# Mutations in an antibody Fv against an HPt domain-containing protein

The target is an HPt domain-containing protein from Bacteroidota: MESTYKHIDLTYVTEIADGNNDLIRELVTIFKSQVIEYRAEFYLHLNNENWESLGALAHKAKSSVAVMGIKILAADLKRLELLAREAKDISVYPEIVKSFDIITNEAVVELDDYVSKLD

The starting Fv has heavy (HC) and light (LC) chains, each numbered sequentially: VH: QVQLVQSGAEVKKPGASVKVSCKASGYTSGELSSNWVRQAPGQGLEWMGWIRHSDGSTNYAQKVQGRVTMTADTSTSTAYMDLRSLRSDDTAVYYCARKSVKLGDEGYFVLLVWGQGTTVTVSS VL: DIVMTQTPLSLSVTPGQPASISCKSSQSLENEFLLTLLYWYLQKPGQPPQLLIYEGEDRFSGVPDRFSGSGSGTDFTLKISRVEAEDVGIYYCMQQLQDPLTFGQGTKVEIK

Structure prediction before any mutation:
């Protein structure tokens, strides 16, 4: 089943879940919890100018958003990971973190809608 | 943690059949697919195929197409691999490797959980 | 089929010295969502394969930090910073991007 959502694409998670809707529900629940934690940590690392931790968090968050098919964030977080590793282009870090914040909030609404339609 | 336990070693003659079982124990989030992989003595790993537990669909490696049947019994969490018309070059350790979705410190990932292996010896 | 090519096929290492294993795939192992579906396994003598590295570079829980994975696209490396006696066995890379699942030929690591 192809998704028509703005941000999420559940092709990958549906493929690996092999028709197990309980697994999909569990993965969405974990994702929602993870992004709350990641947002807080992203802003903490920005405020403390801790670029090594920012890059490590981008690496973790990239995997989570990639599984939910949020391609724009997967690309942005990969870029953030690589830039933060070398402390390059620091002025773009707040933009990427803000994009993560906004898009994951919208994606959670889409995920809730998707889960509500599962048998 | 999911653990896979396979049936015991088998000694067979050419032309016979063997059926290997692979039972999951412990907590699982649901039934996924089981892959079968074999390893001839001193050789590398060779994929044989998979069975999807949810609907019984299969995909077999070309080398064993026509000689293998994979089945699953979801009520017992057991997968089976039946290899027919055995030849001496089927002598190998046969592994089941069940696809599992895990959540770790690095987020979500897919991995294979492996059984202990079943030695099948085909000799005249 | 995705061909996985490991080098070297055999390593003899003095205890405490580093080891490095290369794995090259015939096509990119990155899916459309930017996940790299490359895995490293260790098969110790008489045991089934055990997972070391998933998604190219991420260490599985409980794996010592002397193991590291790196690379992207088609070129991947497993490094052991300091080989110990318990690291003896055959190392395999595997791709999980598409059927059939395919493995490298294996790299046998032994202590000399």

Every structure and effect described here comes from computational prediction rather than measurement.

## HC K99->L

HC K99->L in CDR-H3, compared with the starting design, is predicted to preserve affinity. The lysine lies against target I16 and forms a salt bridge with target D18, whereas leucine only grazes I16. New packing of HC F109 against target Y12 and V13 may compensate. The starting design remains the parent sequence.

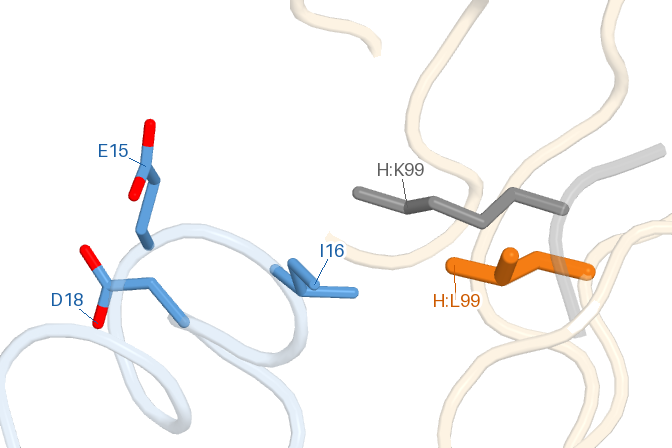
HC K99->L beside target E15, I16 and D18, with the old side chain gray, the new one orange and target residues blue. Each close-up shows one of several predicted models, with close polar atoms joined by dashes; the discussion ignores those that don't recur across predictions.

## HC D105->W, E106->H and V110->L

Our model estimates that these CDR-H3 mutations leave binding essentially unchanged. The histidine reaches target H59, K60 and S63, but the tryptophan makes only glancing contact and the leucine meets target I16 as valine does. Lost packing, including HC Y108 against target V67, may cancel any gain. The parent sequence stands.

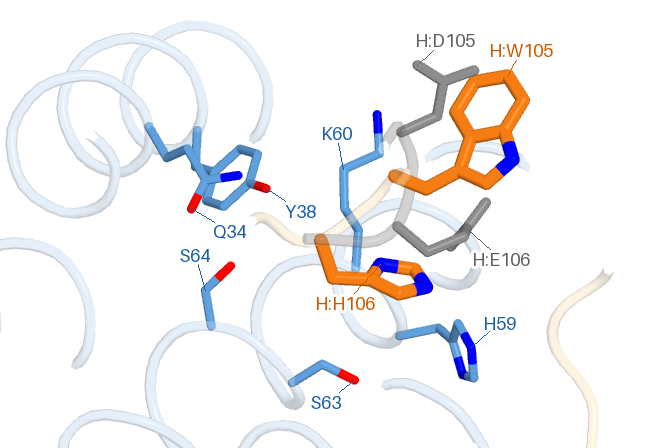
HC E106->H and D105->W near target Q34, H59, K60 and S63.

## HC D105->N, E106->G and G107->I

The modelled interface after these CDR-H3 mutations is plausibly more stable. All three original residues only skim the target. Now the isoleucine rests against target Q34 and V67, the asparagine meets target H59, and both make backbone hydrogen bonds to target S63. Added hydrophobic bulk may seat the loop better, although no mutation can be credited alone. This candidate becomes the parent sequence.

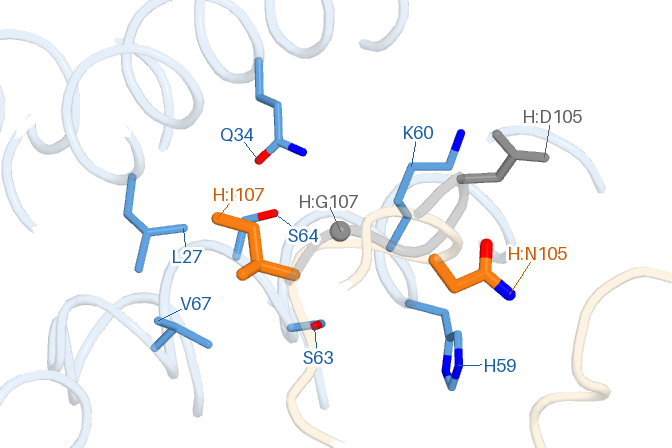
HC G107->I and D105->N with target Q34, H59, S63 and V67.

## LC N31->G

Predicted affinity following LC N31->G in CDR-L1 turns out lower. A faint contact with target Y12 disappears, and neighbouring LC E32 stops packing against target K71. Glycine's flexibility may loosen the loop, so an indirect effect seems likely. The mutation is dropped.

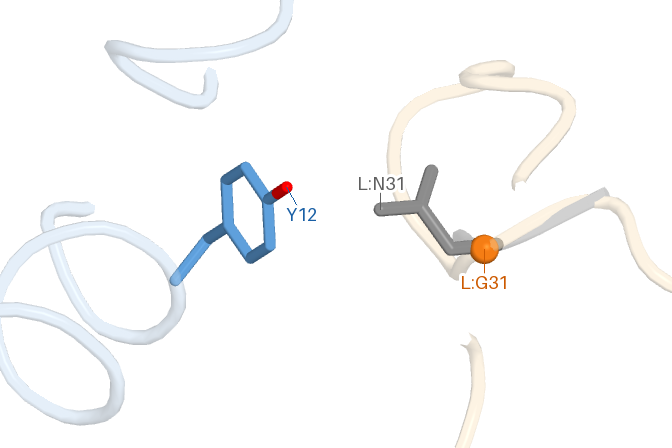
LC N31->G beside target Y12.

## HC L103->Y

HC L103->Y in CDR-H3, compared with the parent sequence, is predicted to enhance affinity. Leucine leans on target I30 alone, while tyrosine spans E26, L27 and I30 and hydrogen-bonds to E26. A ring tipped with a hydroxyl appears to suit this partly hydrophobic, partly acidic helix, even though HC R52 loses its salt bridge to target D18. The tyrosine is carried forward.

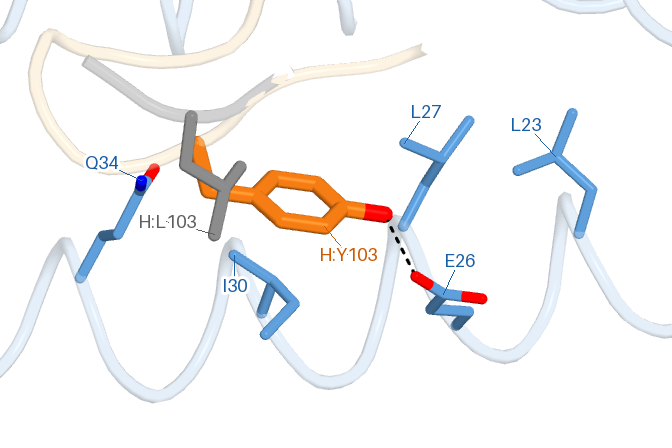
HC L103->Y with target E26, L27 and I30.

## HC G30->T

Our model estimates that HC G30->T in CDR-H1 does not appreciably change binding. Glycine has no persistent contact and threonine merely brushes target E26, suggesting a peripheral position. The parent sequence is kept.

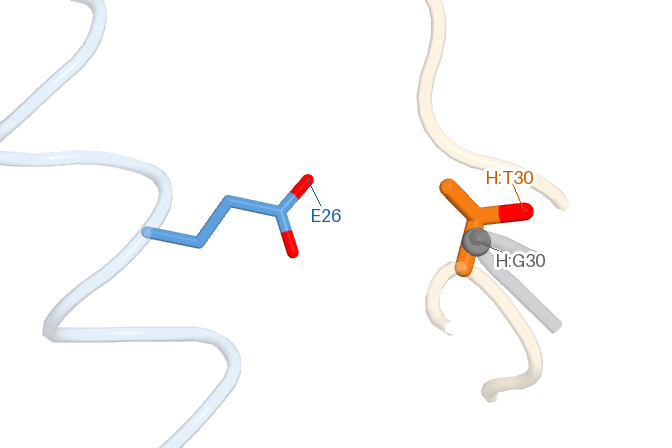
HC G30->T beside target E26.

## HC L32->Y, HC N105->Y and LC D58->S

With these mutations, the computed interface is plausibly less stable. HC Y32 adds target I16 to an existing contact with L23, and HC Y105 settles against target H59 and K60. In CDR-L2, however, serine gives up the aspartate's hydrogen bond and packing with target H59. That loss may outweigh the aromatic contacts, though the effects cannot be separated. None is retained.

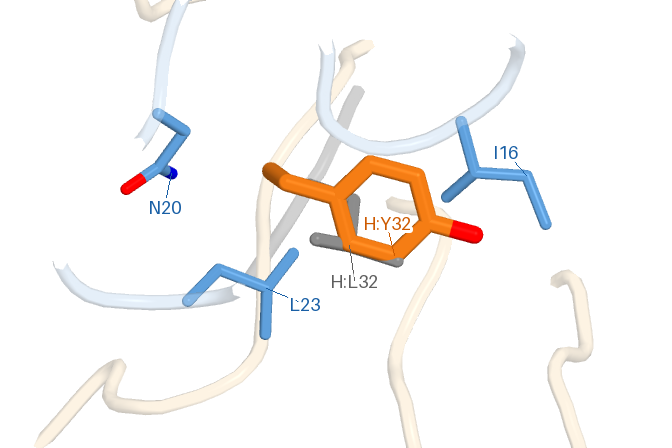
HC L32->Y near target I16, N20 and L23.

## HC R52->K, HC G104->S and LC E57->S

Expected affinity following these mutations turns out about the same. In CDR-H2, lysine keeps arginine's hydrogen bond to the target E15 backbone but not its packing with D18, and HC S104 makes no lasting contact. LC S57 forfeits bonds to target H59 and R85, perhaps offset by relief of repulsion from target E81. The parent sequence is unchanged.

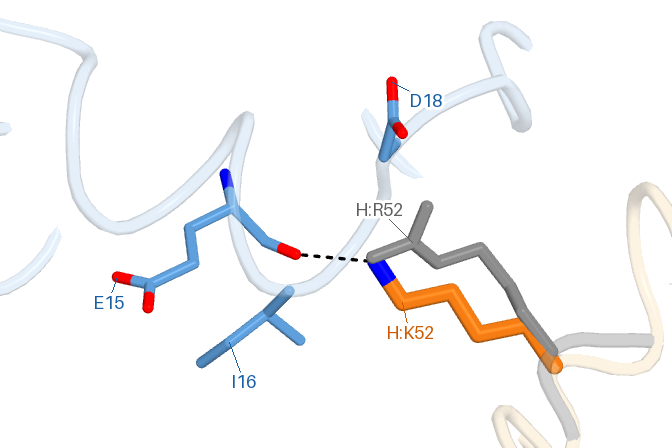
HC R52->K with target E15, I16 and D18.

## HC Y103->K, HC G106->Y and LC N31->G

This candidate is predicted to reduce affinity sharply. Lysine abandons the tyrosine's contacts with target E26, L27 and I30, HC Y106 lacks glycine's backbone hydrogen bond to target Q34, and the binder shifts on the target. LC N31->G is already unfavourable alone, and the disrupted CDR-H3 probably adds to the damage. All three are discarded.

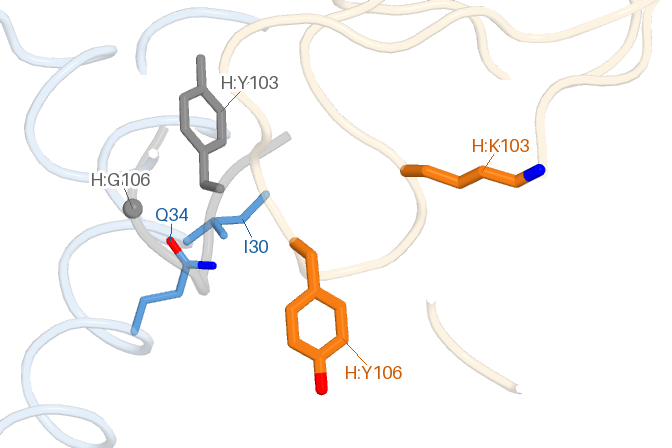
HC G106->Y and Y103->K near target I30 and Q34, with the old binder superimposed on the new pose.

## HC I107->L, LC L34->R and LC D58->E

Our model estimates that these mutations greatly diminish binding. Their own contacts explain little: arginine still meets target A74 and A75, glutamate still bonds to target H59, and leucine loses only target Q34. However, HC Y103 disengages from target E26 and L27, suggesting a disturbed CDR-H3. The parent sequence stands.

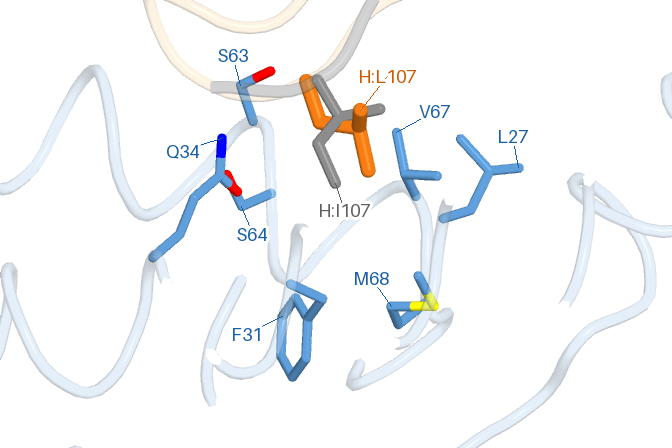
HC I107->L among target Q34, S63, S64 and V67.

## LC L35->P

The predicted interface after LC L35->P is plausibly less stable. Leucine fits against target Y12 and A66, whereas proline scarcely reaches A66. Its short ring probably underfills the site and may constrain the CDR-L1 backbone. The leucine stays.

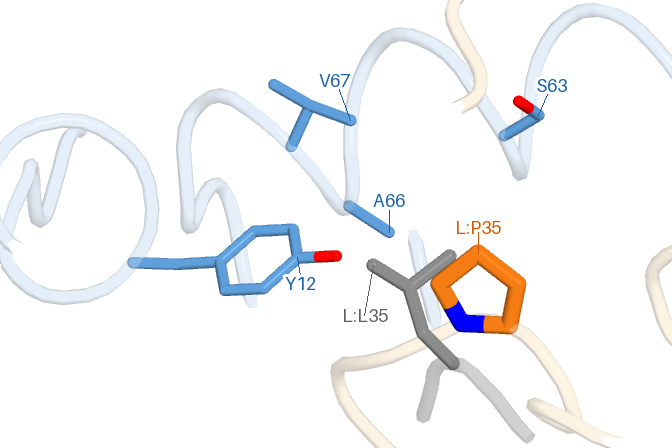
LC L35->P near target Y12 and A66.

## HC L32->T, HC G106->D and LC D58->S

Computed affinity following these mutations turns out far lower. Threonine contacts target A17 instead of L23, and serine keeps a hydrogen bond to target H59 without the packing. The new aspartate still bonds to target Q34, but HC Y103 loses its bond to target E26. Replacing glycine may strain CDR-H3, although this is not tested alone. The candidate is set aside.

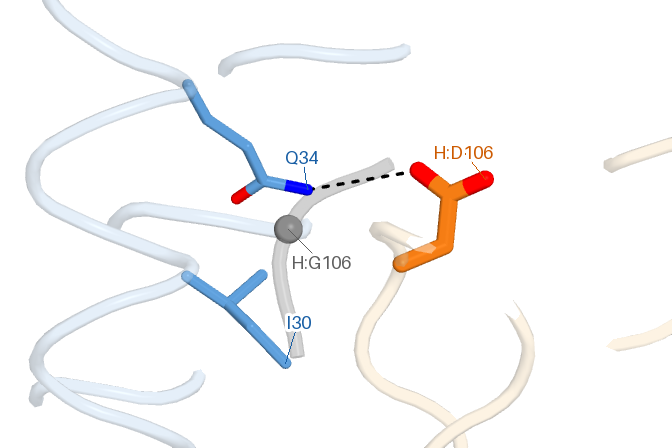
HC G106->D near target I30 and Q34, with the old binder superimposed on the new pose.

## HC I107->L, LC F33->Y and LC L37->E

These mutations are predicted to weaken affinity greatly relative to the parent sequence. HC L107 trades target Q34 and S64 for L27, while HC Y103 stops packing against target E26 and L27. LC Y33 loses target D9 and T11. LC E37 gains a hydrogen bond to target Y12, possibly at the cost of partly burying a charge. None is carried forward.

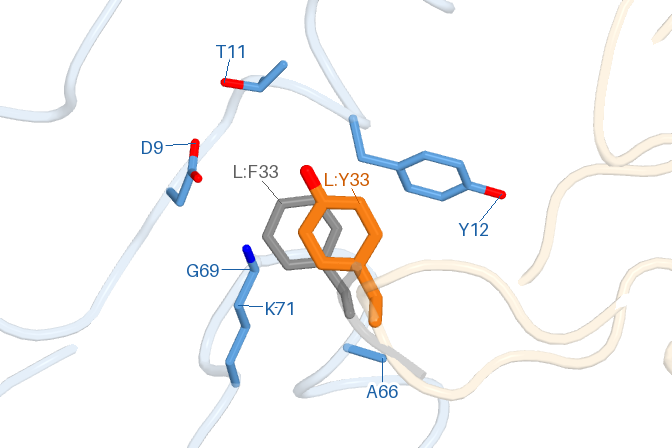
LC F33->Y among target D9, T11, Y12, A66 and K71.

## LC F33->K, L35->Y and E57->H

Our model estimates that this combination severely diminishes binding. Of phenylalanine's broad footprint, lysine retains only target Y12, and its charge may be unwelcome near target K71. Histidine loses the glutamate's bonds to target H59 and R85. The tyrosine's new contacts with target S63 and V67 apparently cannot compensate, and the parent sequence is kept.

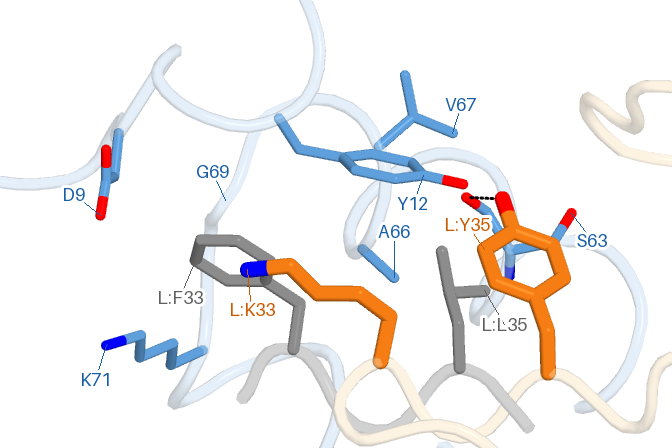
LC F33->K and L35->Y with target Y12, S63, V67 and K71.

## The design with HC L103->Y, D105->N, E106->G and G107->I

The best design has a confidently modelled interface and is predicted to bind far better than the start: VH: QVQLVQSGAEVKKPGASVKVSCKASGYTSGELSSNWVRQAPGQGLEWMGWIRHSDGSTNYAQKVQGRVTMTADTSTSTAYMDLRSLRSDDTAVYYCARKSVKYGNGIYFVLLVWGQGTTVTVSS VL: DIVMTQTPLSLSVTPGQPASISCKSSQSLENEFLLTLLYWYLQKPGQPPQLLIYEGEDRFSGVPDRFSGSGSGTDFTLKISRVEAEDVGIYYCMQQLQDPLTFGQGTKVEIK

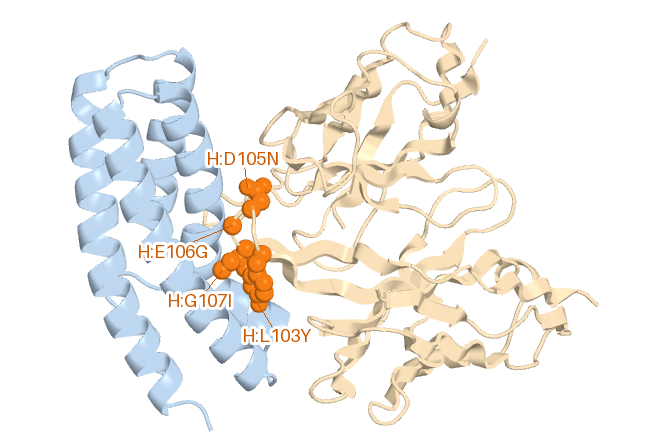
The final complex, with the target pale blue, the binder pale orange and side chains that differ from the start as orange spheres.

In CDR-H3, the predictions favour tyrosine at HC 103 against target E26, L27 and I30, the only gain traced to a single mutation. They also favour, as a group, asparagine at HC 105, glycine at HC 106 and isoleucine at HC 107 beside target Q34 and V67. HC F109 adds aromatic packing across target Y12, I16, L27 and V67.

On the light chain, they favour asparagine over glycine at LC 31 and leucine over proline at LC 35. Combined mutations suggest, less directly, keeping phenylalanine at LC 33 against target Y12, A66 and K71, and aspartate at LC 58 against target H59. HC 30 and HC 99 each tolerate the one substitution tried.

Changes that pull HC Y103 off its helix are best avoided, as they repeatedly accompany large predicted losses. Tyrosine or aspartate at HC 106, leucine at HC 107 and lysine at LC 33 also warrant caution, although each appears only alongside other mutations.